User: How does an antibody fit a site where acidic and basic side chains crowd around a hydrophobic patch? The target is a YcfA family protein, and the binder is an Fv.

Target: MKKISPTDWKTQVRIFEKAGCTFIRQSGDHLIFHHPSAKRAVVIPRYDEVPVTIILNNMKTIGMTREDYLRQIHE

Starting Fv: VH: QVQLVQSGAEVKKPGSSVKVSCKASGYTLTDHDMHWVRQAPGQGLEWIGVIDVRYNWRAYNQKFKGRATITADKSTSTAYMELSSLRSEDTAVYYCARIRDYGDESGDDLDVWGQGTLVTVSS VL: QIQLTQSPSSLSASVGDRVTITCSASSSRKYMYWYQQKPGKAPKAWIYKTSNLDSGVPSRFSGSGSGTDYTLTISSLQPEDFATYYCQQSKNDRFTFGGGTKVEIK

Backbone model:
């Protein structure tokens, strides 16, 4: 039960905004965010099911640990 | 007491533009996406597009090829849909409708609809 | 792009009849949504997440289905059920509606 699974995009926005991301702009079907600790943007597609690969890439971009992510998803 | 009230019926000539307004009351416009749907006489429902007012994010049905523009004004709690280069086949009742988001991957529906705005395109 | 095909496009039935409307999706969905629309009025949300009745919807209405095939059933048709019924799905913020089923009372 400690698996990272797909979520909807709103769950991703909630988690990454709480982690310090701020919205910049729309890019196609994607929402683009900035994080002060990151060298590249956080990209959240407006999907009903955001793939785990995107979630993992965004966590890596801002230095979010698996433990921190799983705590946020279950709140 | 959530309510969507649209602007009145319009008669337009081919080639012109129309802008339909949709004033929301009983909730905060940034909390629910606003969709636009039209219905030609005797026909079914056709999705036009959506605005997420919080992020000013928009998406459109490809059919409209950039003729539709959806906007919102938070200060007046009003959404707008503009359709340009009007043709006779654009004659329809235009509805605004508020998303009901279930907060999961199940998809959404439209829980509150405006009364509709008849746009008639004729020479 | 997901297409929804409703059948039949129209029907006439007597008060008290059992009426079934079908909605077939071009690819699998988790849920289906239904609207009732009376002439000259905006559609009303009627059934959500396949089988849940919206507020004020009489218990003679029911919804079922999974995958690509969904139904709306009226167990005992009443005169006030004269309307057009639409199925709907959404995927990634994009909405698709069925063509509608017009129900007429004999």
């Amino acid at each position: 039960m400690k698996k990272i699974s797909p979520t909807d995009w709103k769950t991703q926005v909630r988690i990454f905004e709480k982690a310090g991301c701020t919205f910049i702009r729309q890019s196609g079907d994607h929402l683009i965010f900035h994080h002060p600790s990151a060298k590249r943007a956080v990209v959240i597609p407006r999907y009903d099911e955001v793939p785990v690969t995107i979630i993992l890439n965004n966590m890596k971009t801002i230095g979010m640990t698996r433990e921190d992510y799983l705590r946020q998803i279950h709140e | 007491q959530v309510q969507l009230v649209q602007s009145g019926a319009e008669v337009k000539k081919p080639g012109s533009s129309v802008k339909v307004s949709c004033k929301a009351s009983g909730y905060t416009l940034t909390d629910h996406d606003m969709h636009w749907v039209r219905q030609a006489p005797g026909q079914g429902l056709e999705w036009i597009g959506v605005i997420d007012v919080r992020y000013n994010w928009r998406a459109y049905n490809q059919k409209f090829k950039g003729r539709a523009t959806i906007t919102a004004d938070k200060s007046t709690s009003t959404a707008y849909m503009e359709l340009s280069s009007l043709r006779s086949e654009d004659t329809a009742v235009y509805y605004c409708a508020r998303i009901r988001d279930y907060g999961d991957e199940s998809g959404d529906d439209l829980d509150v609809w405006g009364q509709g705005t008849l746009v008639t395109v004729s020479s | 792009q997901i297409q929804l095909t409703q059948s039949p496009s129209s029907l006439s039935a007597s008060v008290g009849d059992r009426v079934t409307i079908t909605c077939s999706a071009s690819s699998s969905r988790k849920y289906m949504y239904w609207y009732q629309q009376k002439p000259g009025k905006a559609p009303k949300a009627w059934i959500y997440k396949t089988s849940n009745l919206d507020s004020g919807v009489p218990s003679r209405f029911s919804g079922s289905g999974s995958g690509t095939d969904y139904t709306l059933t009226i167990s005992s048709l009443q005169p006030e059920d004269f309307a057009t019924y639409y199925c709907q799905q959404s995927k990634n913020d994009r909405f698709t509606f069925g063509g509608g089923t017009k129900v007429e009372i004999k």

Expert: It has to cover the patch and pair with charges that have oppositely charged neighbours. All structures and outcomes here are computed predictions, with nothing measured at the bench. Binder residues carry HC or LC, for heavy or light chain, and unprefixed residues are the target's. Numbering is sequential along each chain. Each candidate is compared with the parent, the best design so far.

User: What happens with HC Ser106 to Gln?

Expert: This CDR-H3 serine has no stable contact with the target. The candidate scores below the parent, with no reliable pose to explain why.

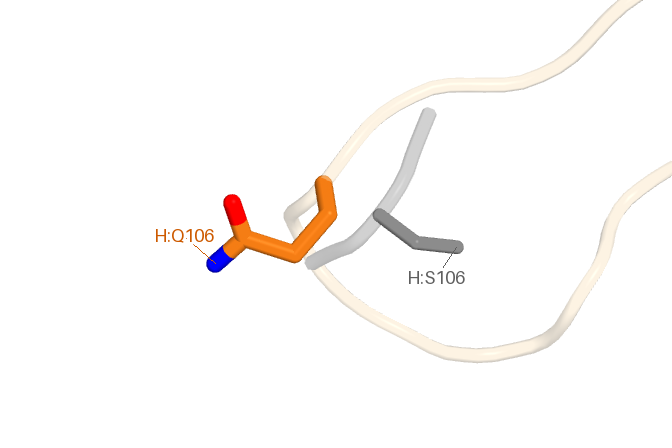
HC Ser106 to Gln, old side chain gray and new orange; target residues, blue in close-ups, are too distant to appear. The close-ups each come from a single predicted structure, whose polar contacts are dashed; the description keeps to bonds found in a majority of the models.

User: And HC Tyr55 to Leu?

Expert: The tyrosine, in CDR-H2, hydrogen-bonds to Glu17 and rests against Phe23. Leucine ranks far lower, and its placement is uncertain. Losing both hydroxyl and aromatic ring probably removes an anchor.

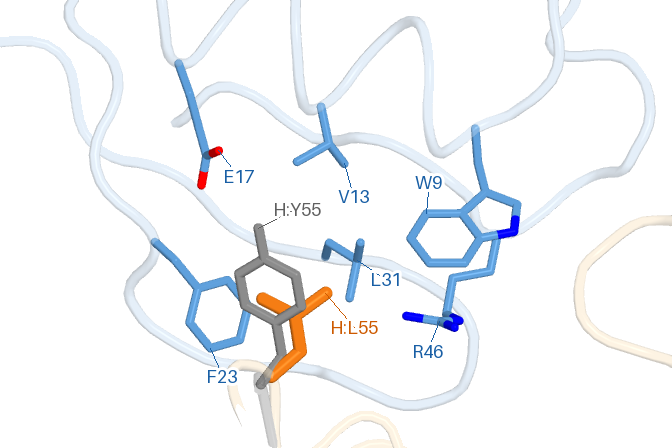
HC Tyr55 to Leu, with target Trp9, Val13, Glu17 and Phe23.

User: What about HC Asp104 to Gly?

Expert: This CDR-H3 aspartate only grazes Asp8. The candidate is a better predicted binder and becomes the parent. Glycine makes no lasting contact, but HC Ser106 now touches and hydrogen-bonds to Lys10. Meanwhile HC Asp101 loses its salt bridge to Lys10, HC Trp57 loses its bond to the Gly28 backbone, and LC Asp93 comes near Asp48. Shedding an acid near Asp8, or loosening the loop, may outweigh those costs.

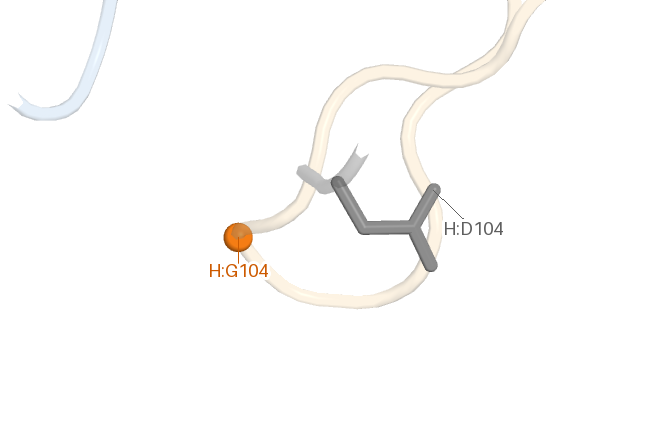
HC Asp104 to Gly, with the old binder overlaid on the new pose.

User: How does HC Ser106 to Asp fare?

Expert: The serine now holds Lys10 through packing and a hydrogen bond. Aspartate scores far below the parent and gives no dependable pose. Although an acid might pair with Lys10, repulsion from Asp8 and Asp48 may dominate.

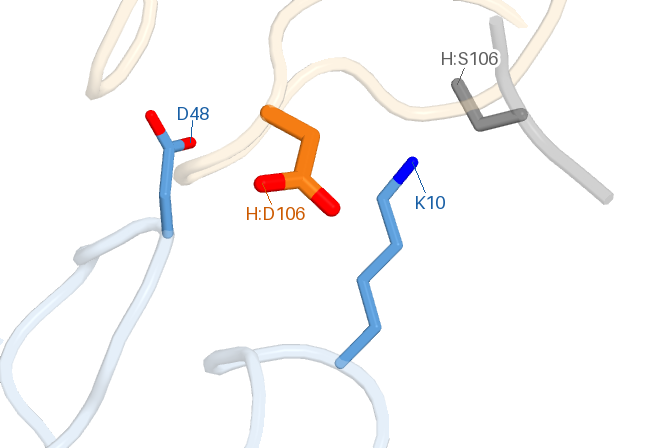
HC Ser106 to Asp, overlaid on the parent's pose beside target Lys10 and Asp48.

User: What does LC Asp93 to Ser do?

Expert: This CDR-L3 aspartate forms a salt bridge with Arg46 but lies close to Asp48. The mutation ranks far higher and is carried forward. Serine hydrogen-bonds to Arg46, plausibly keeping the partner while relieving the repulsion. HC Trp57 also shifts from Gln26 and Leu31 to bond with Asp29 and the Gly28 backbone, and HC Arg58 loses its backbone bond to Gln26.

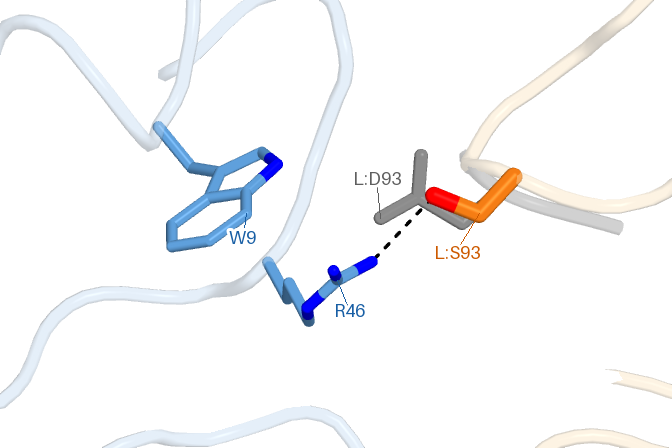
LC Asp93 to Ser, with target Trp9 and Arg46.

User: And HC Trp57 to Asp?

Expert: Besides making those hydrogen bonds, this CDR-H2 tryptophan lies against Asp29 and Arg46. The candidate is a far poorer predicted binder, without a trustworthy pose. It likely suffers from losing a broad ring and placing an acid beside Asp29.

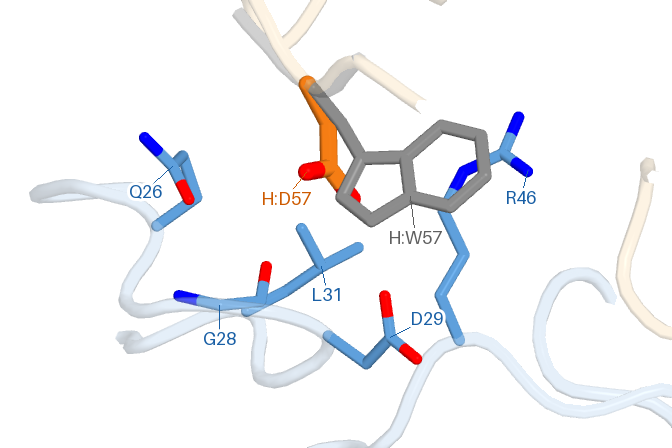
HC Trp57 to Asp, overlaid on the parent's pose near target Gly28, Asp29 and Arg46.

User: What about HC Asp52 to Gly?

Expert: This CDR-H2 aspartate presses against Arg46 in a salt bridge. Glycine ranks far lower. It hardly reaches the arginine, so the missing charge pair is the likely cause. HC Tyr55 also loses Trp9, while HC Trp57 gives up its hydrogen bonds and returns to Gln26 and Leu31.

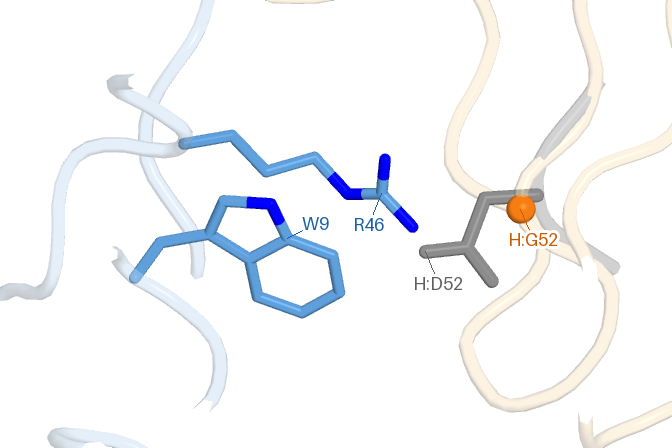
HC Asp52 to Gly, with target Trp9 and Arg46.

User: What comes of HC Asp108 to Lys?

Expert: The aspartate, in CDR-H3, has no regular partner on the target. Lysine scores above the parent and is kept. It forms salt bridges with Asp8 and Asp48, while HC Ser106 gains hydrogen bonds to Asp8 and contact with Trp9. A long, positive side chain appears to suit this acidic pair.

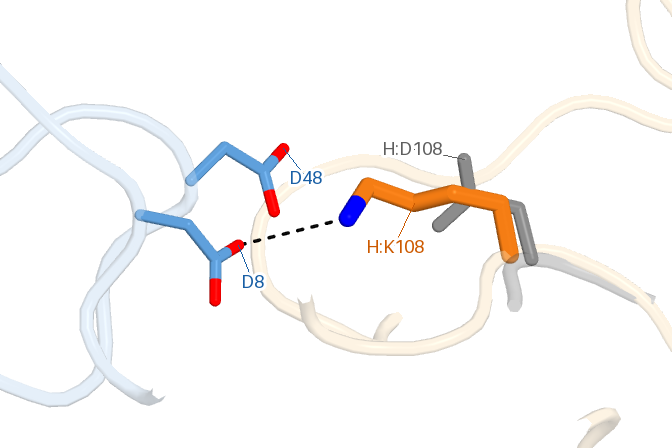
HC Asp108 to Lys, with target Asp8 and Asp48.

User: And HC Glu105 to Asp?

Expert: This CDR-H3 glutamate leans on Asp8. The candidate ranks about level, so the parent stays. Aspartate keeps the contact, and although its charge sits close to Asp8, no clear penalty follows.

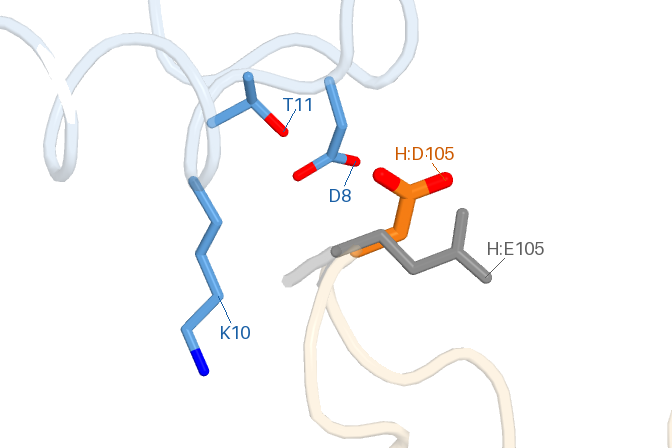
HC Glu105 to Asp, with target Asp8, Lys10 and Thr11.

User: How about HC Trp57 to Tyr?

Expert: The tryptophan bonds to Gly28 and Asp29 and covers Asp29 and Arg46. Tyrosine makes a poorer predicted binder. It retains the Asp29 and Arg46 contacts, but the Gly28 backbone bond goes, as does the salt bridge from LC Arg94 to Asp29. A smaller ring seems only a partial substitute for the indole.

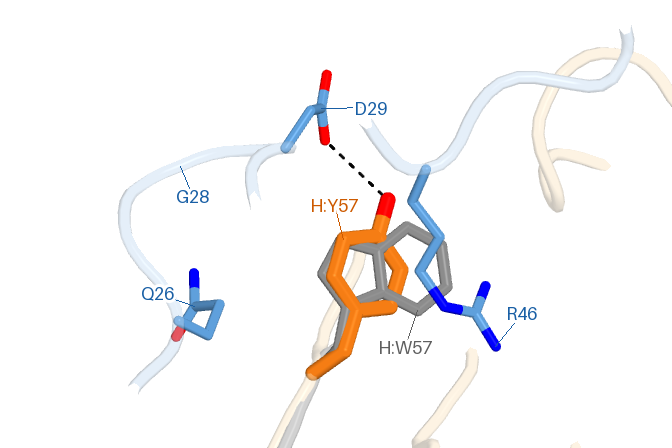
HC Trp57 to Tyr, with target Gln26, Gly28, Asp29 and Arg46.

User: What happens with HC Asp52 to Glu?

Expert: The aspartate pairs with Arg46. Glutamate scores below the parent, though the salt bridge survives. HC Tyr55 loses Trp9 and Phe33, and HC Trp57 trades its Asp29 bond for contact with Gln26 and Leu31. The extra methylene may push the loop out of position.

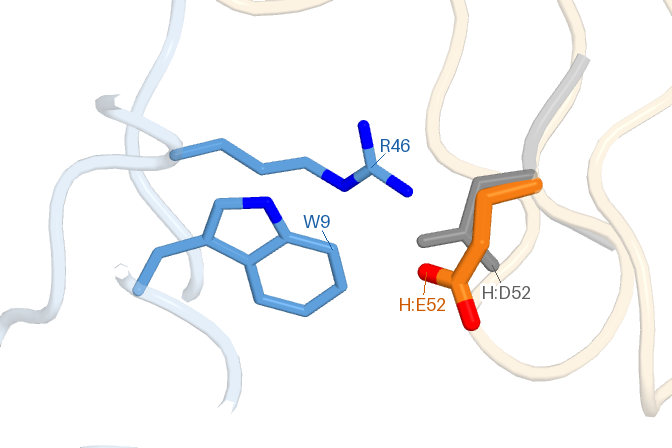
HC Asp52 to Glu, with target Trp9 and Arg46.

User: And HC Asn56 to His?

Expert: This CDR-H2 asparagine just brushes Gln26. The ranking is essentially unchanged, and the parent is retained. Histidine only skims Phe23 and Gln26, suggesting a peripheral position.

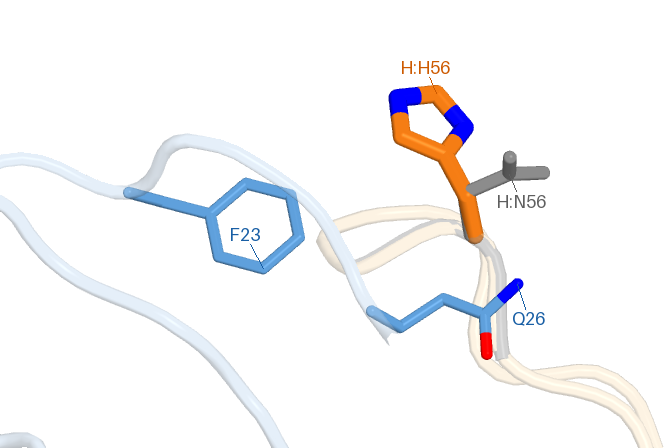
HC Asn56 to His, with target Phe23 and Gln26.

User: What about HC Tyr55 to Val?

Expert: In this parent, the tyrosine nestles among Trp9, Val13, Phe23, Leu31 and Phe33 and hydrogen-bonds to Glu17. Valine ranks lower. It keeps only Phe23, and is apparently too short to cover the patch despite being hydrophobic.

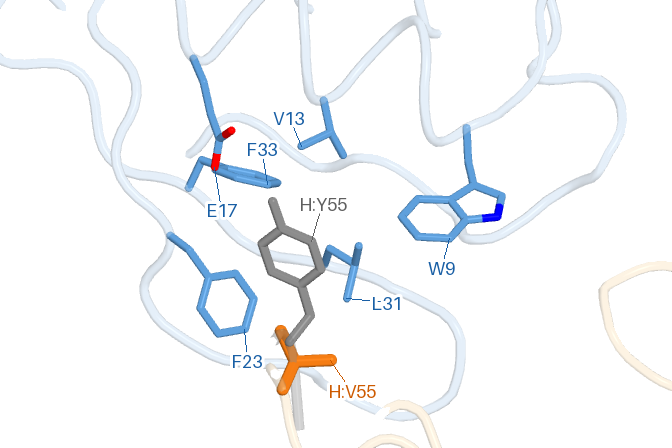
HC Tyr55 to Val, with target Trp9, Val13, Glu17, Phe23, Leu31 and Phe33.

User: And HC Tyr55 to Trp?

Expert: The tyrosine again spans that patch and bonds to Glu17. The candidate scores below the parent. Tryptophan reaches the same hydrophobic residues, and HC Asn56 gains a backbone bond to Gln26, but the Glu17 bond is absent. That points to a role for the hydroxyl, though added bulk could also matter.

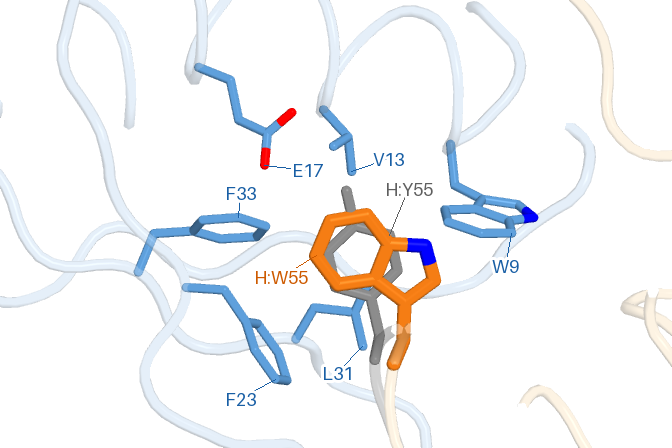
HC Tyr55 to Trp, with target Trp9, Val13, Glu17, Phe23, Leu31 and Phe33.

User: How does HC Trp57 to Glu fare?

Expert: The indole engages Gly28, Asp29 and Arg46. Glutamate ranks far lower, leaving the pose unresolved. As with aspartate, lost packing and repulsion from Asp29 are plausible causes.

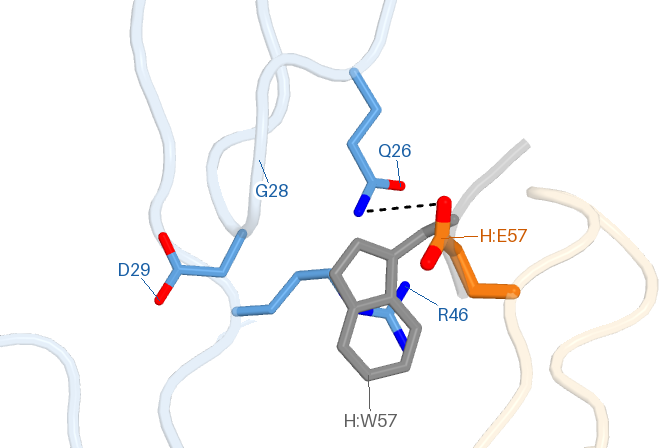
HC Trp57 to Glu, with target Gln26, Gly28, Asp29 and Arg46.

User: What does HC Ser106 to His do?

Expert: The serine now bonds to Asp8 through backbone and side chain, and touches Trp9. Histidine scores on a par with the parent and is not adopted. It keeps the backbone bond and Trp9 and adds Lys10, while the side-chain bond and the HC Lys108 bridge to Asp8 disappear. Gains and losses may cancel.

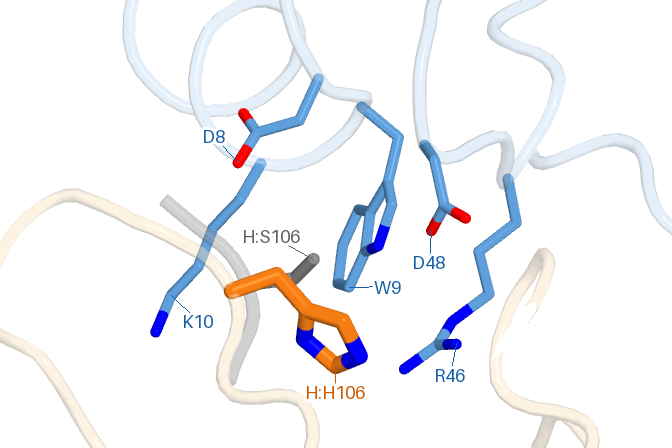
HC Ser106 to His, with target Asp8, Trp9 and Lys10.

User: And LC Asn92 to Asp?

Expert: This CDR-L3 asparagine sits against Tyr47, bonds through its backbone to Asp48, and also bonds to the Asp48 backbone. Predicted binding is much the same, so the parent stands. Aspartate preserves these contacts, perhaps explaining why its charge is tolerated near Asp48.

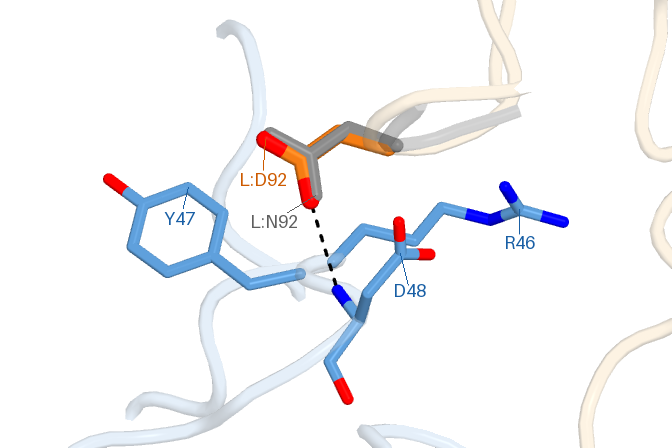
LC Asn92 to Asp, with target Arg46, Tyr47 and Asp48.

User: What about HC Asp33 to Ala?

Expert: This CDR-H1 aspartate forms another salt bridge with Arg46. Alanine gives a poorer predicted binder and makes no persistent contact. HC Asp101 regains its bridge to Lys10, which apparently cannot compensate.

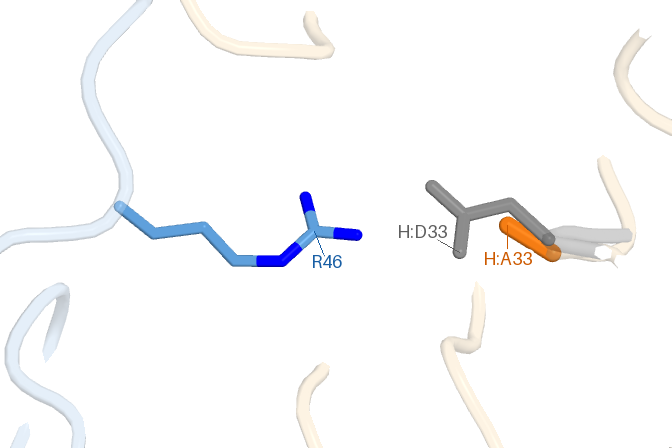
HC Asp33 to Ala, with target Arg46.

User: Which design ranks highest overall?

Expert: The one combining HC Asp104 to Gly, LC Asp93 to Ser and HC Asp108 to Lys. It scores far above the start and has a confidently modelled interface, in which the HC Gly104 backbone also hydrogen-bonds to Thr11.

Its sequence: VH: QVQLVQSGAEVKKPGSSVKVSCKASGYTLTDHDMHWVRQAPGQGLEWIGVIDVRYNWRAYNQKFKGRATITADKSTSTAYMELSSLRSEDTAVYYCARIRDYGGESGKDLDVWGQGTLVTVSS VL: QIQLTQSPSSLSASVGDRVTITCSASSSRKYMYWYQQKPGKAPKAWIYKTSNLDSGVPSRFSGSGSGTDYTLTISSLQPEDFATYYCQQSKNSRFTFGGGTKVEIK

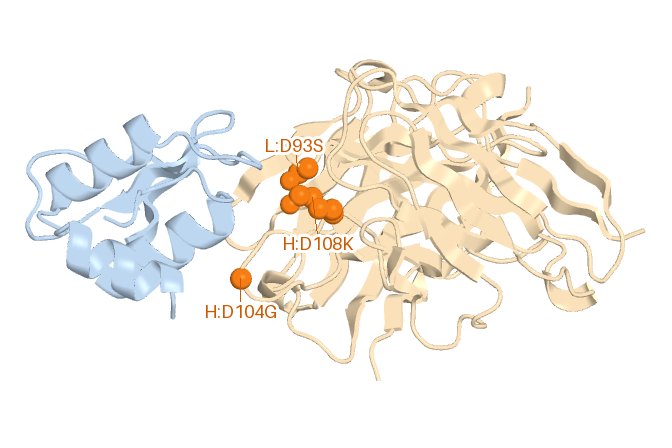
The whole final complex, target pale blue and binder pale orange, with side chains that differ from the start as orange spheres.

User: So what does this target want from a binder?

Expert: The predictions favor tyrosine at HC 55, covering the hydrophobic patch and bonding to Glu17, and tryptophan at HC 57, against Gly28, Asp29 and Arg46. Arg46 is best served by aspartates at HC 33 and HC 52 and a neutral serine at LC 93. Around Asp8 and Asp48, they favor glycine at HC 104 and lysine at HC 108. LC Asn92 and LC Arg94 add contacts with Tyr47, Asp48 and Asp29.

They disfavor acids at HC 57 or HC 106, swapping either aromatic anchor even for another ring, and removing or lengthening the HC 52 acid. Negative charge appears most useful where it reaches Arg46 without crowding the target's own aspartates.